# Nanobody mutations against a MazF family toxin

The target is a MazF family toxin, part of a toxin-antitoxin system from Secundilactobacillus malefermentans.

Target sequence: MNEIVTVFIEYTEINGGKKRPALVYQRNEESLILLRITSHFENKSAKIKKQYYHIDKWEQANLAKESWIDVGSTETFPAHGLNLKVIGQLSLLDKVGLSKFIENFYHQ

Starting nanobody, numbered sequentially along the chain: QVQLQESGGGLVQAGGSLRLSCAASGSIDNRVIWTWYRQAPGKQREWVATMQESGSIYYASSVEGRFTLSRDNAKNTVYLQMNSLKPEDTAVYYCNLLFRLEFYWGQGTQVTVSS

Every structure and outcome here is computed, and none rests on a binding measurement.

## 1. Arg31Gln + Glu53Gln

Predicted binding after Arg31Gln + Glu53Gln improves over the starting design. In CDR1, Arg31 hydrogen-bonds to the backbone of target Gly72, while Gln31 makes no lasting contact. In CDR2, Glu53 only grazes target Gly72 and Thr74, and Gln53 adds a light touch on Ser73. Elsewhere, binder Tyr58 gains a hydrogen bond to target Glu13. Removing an acid near target Glu75 might ease repulsion, but the two mutations are not separated. Both enter the baseline.

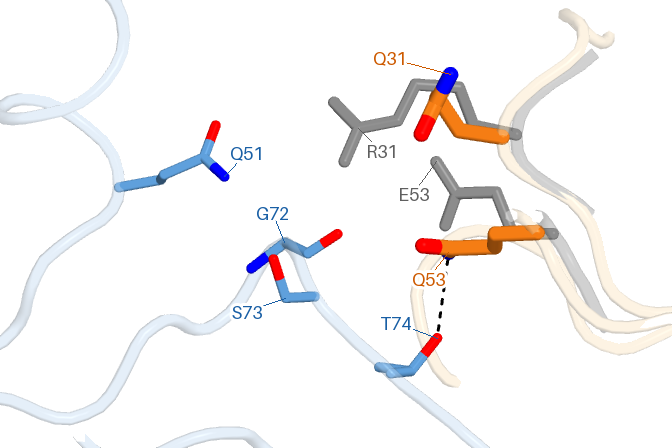
Arg31Gln + Glu53Gln near target Gly72, Ser73 and Thr74, with old side chains in gray, new ones in orange and target residues in blue. Dashes in these pictures mark polar contacts in a single prediction; the text goes by what most predictions agree on, which may be fewer bonds.

## 2. Phe103His

Modelled binding under Phe103His is improved. In CDR3, Phe103 rests against target Ile33. Histidine keeps that contact, reaches target Asn2 and hydrogen-bonds to Gln26. A ring with polar nitrogens plausibly suits this mix of hydrocarbon and amide side chains. Binder Arg45 and Tyr58 also gain packing against target Glu30 and Glu13, respectively. His103 is carried forward.

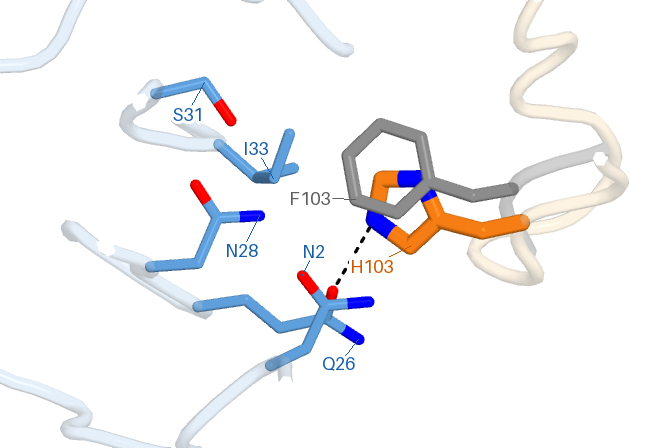
Phe103His with target Asn2, Gln26 and Ile33.

## 3. Gln52Arg + His103Glu

With Gln52Arg + His103Glu, predicted affinity falls sharply. In CDR2, Gln52 lies against target Glu75 and hydrogen-bonds to the Thr76 backbone. Arg52 instead forms salt bridges with target Glu13 and Glu75, but approaches the like-charged Arg36. Glu103 exchanges the histidine's contacts for hydrogen bonds to target Asn28 and Ser31. The pose shifts, and binder Arg45 loses its salt bridge to target Glu30. The new charge pairs apparently cannot make up for the disrupted fit, and the baseline stands.

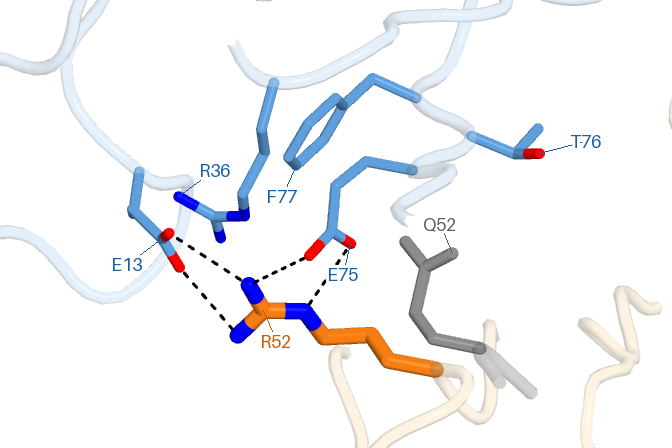
Gln52Arg with target Glu13, Arg36, Glu75 and Thr76.

## 4. Leu101Gly

As a result of Leu101Gly, expected affinity decreases steeply. Leu101, in CDR3, nestles among target Tyr25, Leu35, Thr74, Ile102 and Tyr106, a largely hydrophobic pocket between strands and helix. With glycine, no reliable binding pose emerges. This single mutation suggests that the leucine is an anchor, since its removal would empty the pocket and loosen the loop. Leu101 stays.

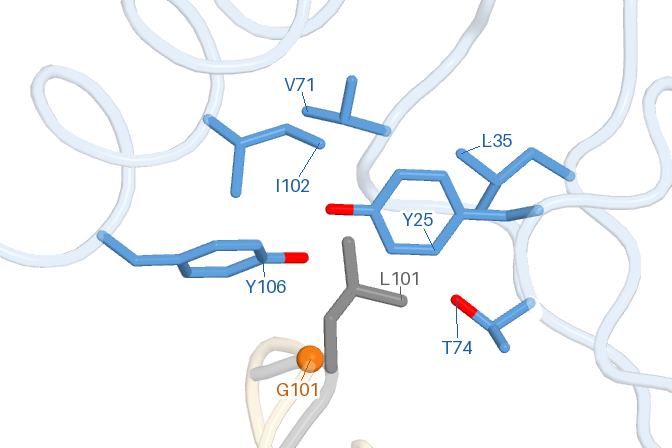
Leu101Gly laid onto the baseline pose, with target Tyr25, Leu35, Ile102 and Tyr106.

## 5. Thr50Arg + Gln52Asp + His103Phe

The next mutant is Thr50Arg + Gln52Asp + His103Phe; binding drops heavily, per model. The complex is too uncertain to assign new contacts. Thr50, in CDR2, only brushes target Thr76, and arginine may be too long there. Asp52 would put a shorter, acidic side chain beside target Glu75. Phe103 cannot make the histidine's bond to target Gln26, but earlier designs dock with it, so the CDR2 mutations are the likelier cause. None is kept.

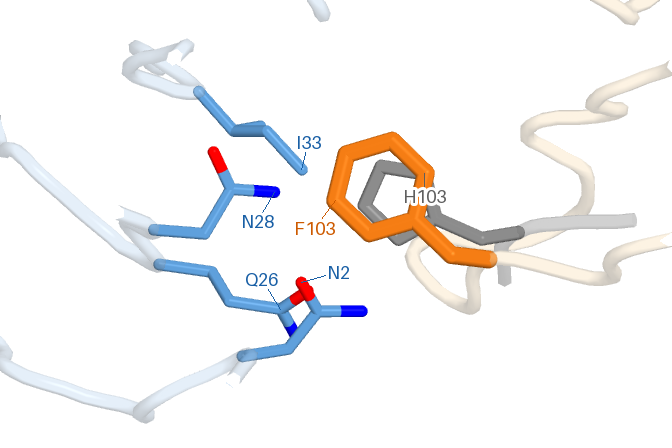
His103Phe with target Asn2, Gln26 and Ile33.

## 6. Ile57Val

Against the target, the Ile57Val mutant is predicted to perform on par with the baseline. Neither side chain at this CDR2 position holds a contact with the target, so trimming a methyl group presumably leaves the interface undisturbed. Ile57 remains.

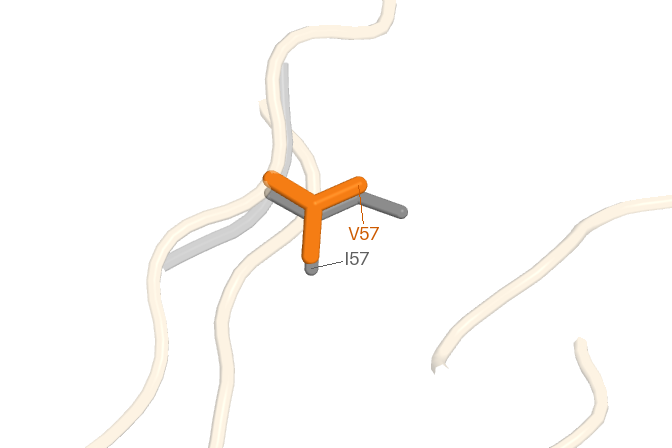
Ile57Val, with no target residue close enough to be drawn.

## 7. Thr50Tyr + Leu101Tyr

Computed binding after Thr50Tyr + Leu101Tyr deteriorates greatly. Tyr50 spreads over target Thr76, Phe77 and Pro78 and hydrogen-bonds to the Thr76 backbone. Tyr101 keeps the leucine's pocket contacts and adds a bond to the backbone of target Val71. Binder Gln53 gains a bond to target Thr74, but binder Tyr58 leaves target Phe77 and His103 leaves target Ile33. The larger rings may displace their neighbors, though the contacts alone do not explain so large a loss. The baseline is unchanged.

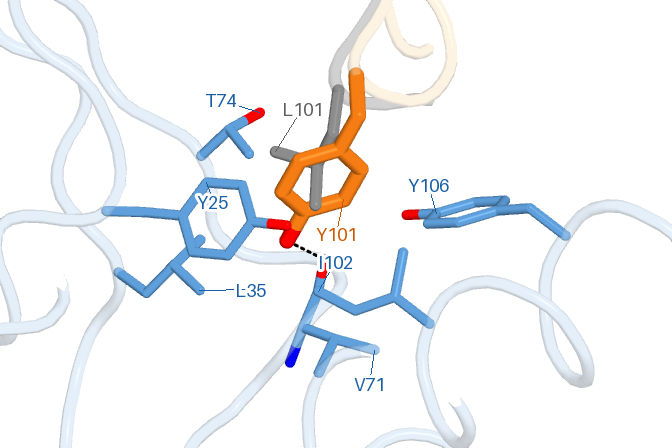
Leu101Tyr with target Tyr25, Leu35, Val71, Ile102 and Tyr106.

## 8. Tyr58Pro + Leu98Tyr

Predicted binding under Tyr58Pro + Leu98Tyr is impaired. In CDR2, Pro58 gives up the tyrosine's contacts with target Glu13 and Phe77, and may distort the local backbone. In CDR3, Leu98 touches target Ile33; Tyr98 keeps this, extends to Thr74 and hydrogen-bonds to Gln26. Binder His103 loses its own bond to that glutamine, so the tyrosine seems merely to take over an existing partner. Binder Gln53 again bonds to target Thr74. Neither mutation is retained.

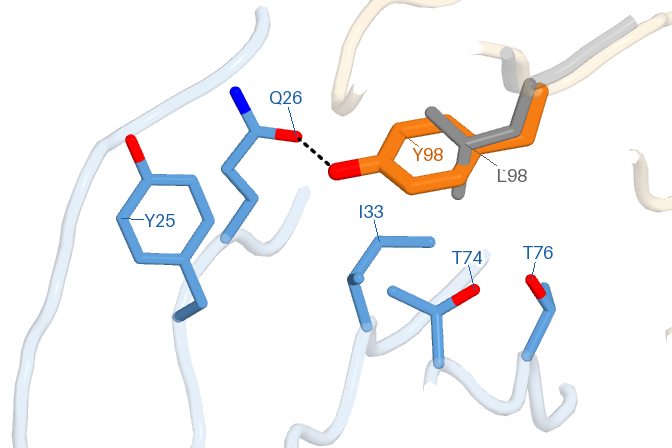
Leu98Tyr with target Gln26, Ile33 and Thr74.

## 9. Thr35Gln + Arg100Lys + Leu101Tyr

With Thr35Gln + Arg100Lys + Leu101Tyr, modelled affinity falls. In CDR1, Gln35 firms up the threonine's marginal contact with target Thr76. In CDR3, Arg100 lies along target Tyr106 and hydrogen-bonds to its backbone, whereas Lys100 keeps only the packing. Tyr101 again fills the pocket and bonds to target Val71, while binder His103 loses target Gln26 and Ile33. The missing backbone bond or the tyrosine's bulk could be responsible. The baseline stays.

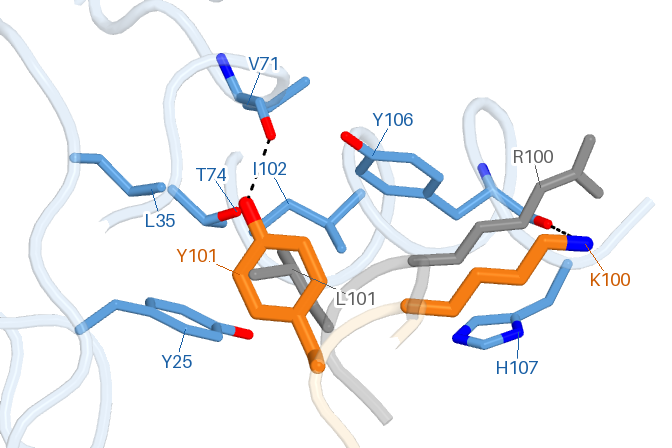
Arg100Lys + Leu101Tyr with target Tyr25, Val71, Ile102 and Tyr106.

## 10. Thr35Ile + Gln53Thr

As a result of Thr35Ile + Gln53Thr, expected affinity holds. Ile35 settles against target Thr76, as does binder Leu98, while the shorter Thr53 withdraws from target Gly72, Ser73 and Thr74. Binder His103 loses target Gln26 and Ile33, and Arg45 loses packing against target Glu30. Gains and losses may cancel, which suggests that the histidine's contacts can be compensated for. The mutant is not adopted.

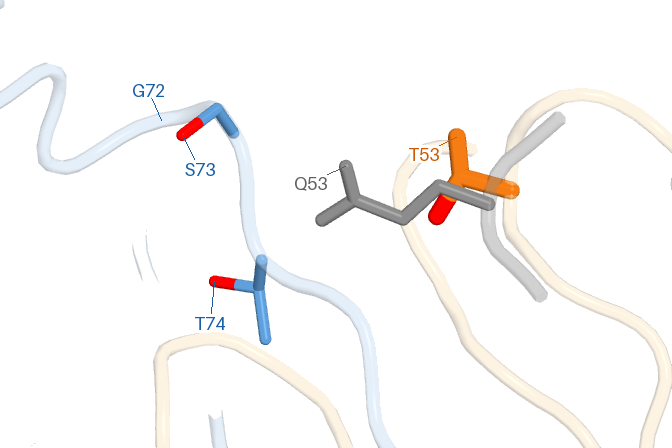
Gln53Thr near target Gly72, Ser73 and Thr74.

## 11. Gln52Ser

Gln52Ser is tried alone; binding drops severely, per model. No dependable pose is found. Serine is polar but probably too short to lie along target Glu75 and reach the Thr76 backbone as glutamine does. The earlier arginine and aspartate results agree with a need for a neutral amide of this length, although only serine is tested in isolation. Gln52 is kept.

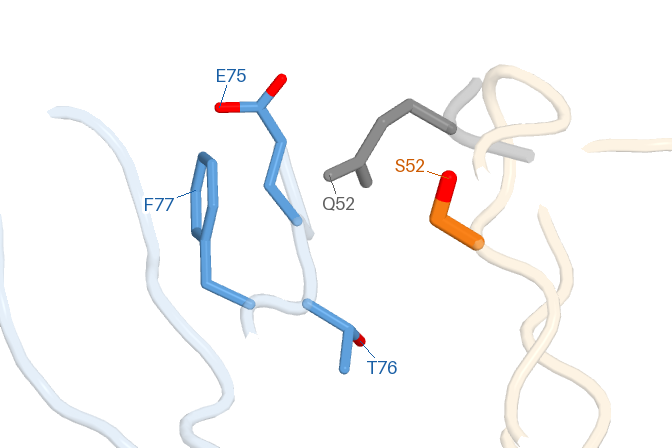
Gln52Ser with target Glu75, Thr76 and Phe77.

## 12. Leu98Gly + Arg100Ile

The Leu98Gly + Arg100Ile mutant is predicted to perform far worse than the baseline. Its placement on the target is unresolved. Glycine removes the side chain that meets target Ile33, and isoleucine has no side-chain donor for the backbone of target Tyr106. Either loss could unseat CDR3 and its Leu101 anchor. Both mutations are discarded.

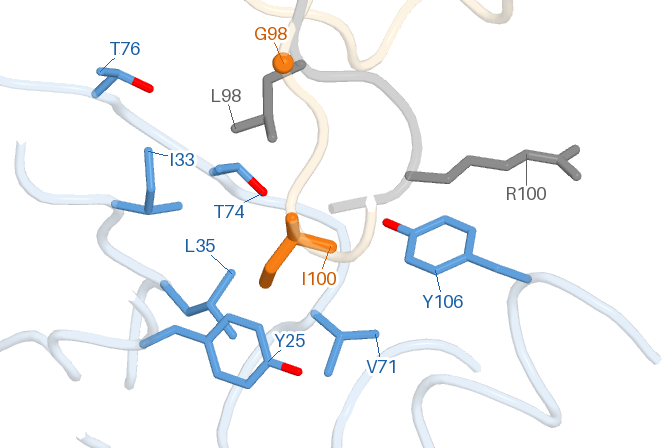
Leu98Gly + Arg100Ile laid onto the baseline pose, with target Ile33 and Tyr106.

## 13. Thr50Asn + Arg100Tyr + His103Asn

Modelled binding after Thr50Asn + Arg100Tyr + His103Asn deteriorates markedly. Asn50 gains a hydrogen bond to the backbone of target Thr76. Tyr100 stays against target Tyr106 but lacks the arginine's backbone bond. Asn103 bonds to target Asn2 and Gln26 but no longer covers Ile33, and binder Tyr58 moves from target Glu13 to Ile14. As with lysine, packing alone at position 100 may be insufficient, though the other mutations could contribute. The baseline stands.

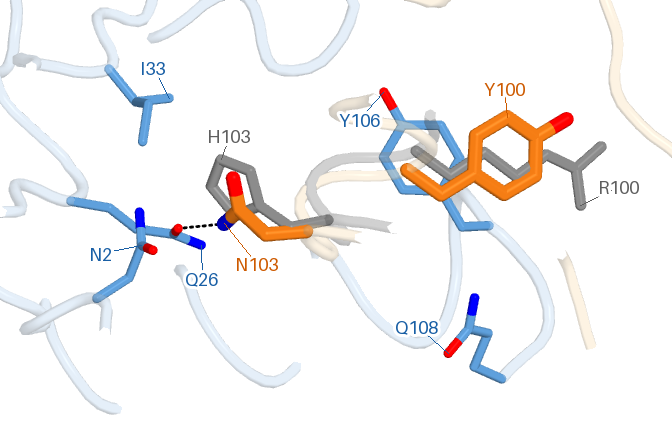
Arg100Tyr + His103Asn with target Asn2, Gln26, Ile33 and Tyr106.

## 14. Ser54Asp + Tyr58Gln + Tyr59Arg

Computed binding under Ser54Asp + Tyr58Gln + Tyr59Arg is improved. All three sit in CDR2, and positions 54 and 59 make no persistent target contact before or after. Gln58 retains the packing against target Phe77 but drops the tyrosine's interactions with Glu13, which therefore appear dispensable. Framework Trp105 of the binder gains contact with target Glu30. These contacts do not clearly explain the gain, and no single mutation can be credited. All three join the baseline.

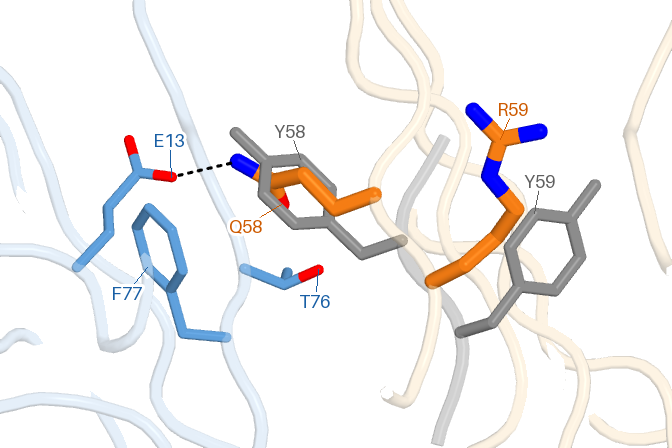
Tyr58Gln + Tyr59Arg with target Glu13, Thr76 and Phe77.

## 15. Gln53Ser + Leu98Ile + Arg100Val

With Gln53Ser + Leu98Ile + Arg100Val, predicted affinity falls steeply. The model cannot place the binder with any certainty. In the current baseline, Gln53 touches target Thr74 and hydrogen-bonds to its backbone, which serine may not reach. Ile98 changes the shape presented to target Ile33, and Val100 cannot supply the bond to target Tyr106. Since threonine was tolerated at 53 in an earlier mutant, the CDR3 mutations look more suspect. None is carried forward.

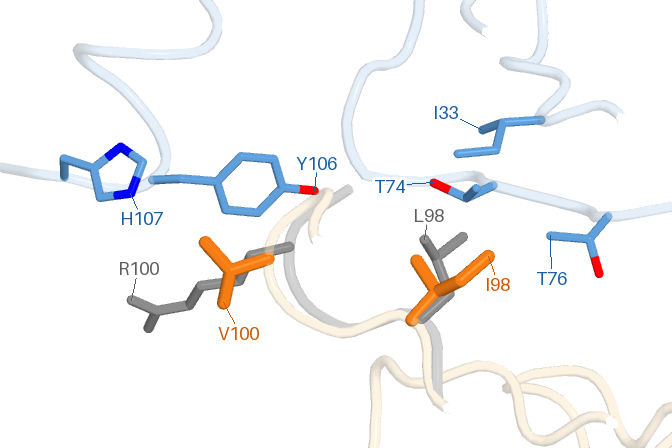
Leu98Ile + Arg100Val laid onto the baseline pose, with target Ile33 and Tyr106.

## 16. Arg100Pro + His103Tyr

As a result of Arg100Pro + His103Tyr, expected affinity decreases sharply. No credible pose results. Proline removes the arginine's reach to target Tyr106 and constrains the backbone right beside binder Leu101. Tyr103 may also be too large to reproduce the histidine's fit against target Gln26 and Ile33. The baseline is retained.

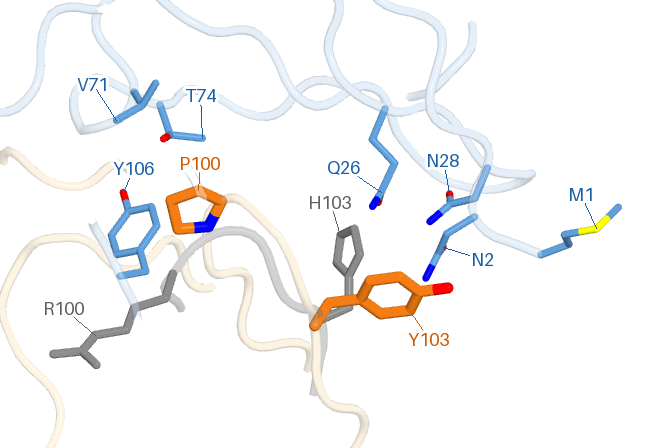
Arg100Pro + His103Tyr laid onto the baseline pose, with target Asn2, Gln26 and Tyr106.

## The best design and what the target favors

The best design is mutant 14, which carries Arg31Gln + Glu53Gln + Ser54Asp + Tyr58Gln + Tyr59Arg + Phe103His. It is predicted to bind far better than the starting nanobody, with a confidently modelled interface.

Final sequence: QVQLQESGGGLVQAGGSLRLSCAASGSIDNQVIWTWYRQAPGKQREWVATMQQDGSIQRASSVEGRFTLSRDNAKNTVYLQMNSLKPEDTAVYYCNLLFRLEHYWGQGTQVTVSS

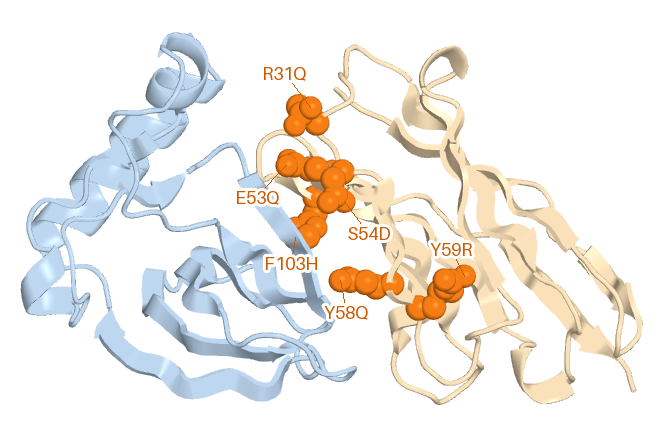
The final complex, with the target in pale blue, the binder in pale orange and side chains that differ from the start as orange spheres.

The predictions favor two anchors, each supported by a single mutation. Binder Leu101 supplies an aliphatic side chain to the pocket of target Tyr25, Ile102 and Tyr106. Binder Gln52 supplies a long, neutral amide that lies along target Glu75 and bonds to the Thr76 backbone.

In CDR3, they also favor the polar ring of His103 at target Gln26 and Ile33, Leu98 against that same isoleucine, and Arg100 bonded to the backbone of target Tyr106. Every replacement of Leu98 or Arg100 fares worse, though always alongside other mutations.

Along the target strand from Thr74 to Pro78, the favored design places binder Ile33 against Thr74 through Thr76, Gln53 at Thr74, Gln58 at Phe77 and Trp47 at Pro78. Framework Tyr37, Arg45 and Trp105 surround target Glu30, with the arginine forming a salt bridge. These framework residues and binder Ile33 are untested by mutation.

The predictions argue against shortening either anchor and, less directly, against a charge at 52, tyrosine at 101, larger residues at 50, or proline at 58 or 100. They favor keeping the existing backbone bonds and snug hydrophobic fit over adding contacts with bulkier side chains.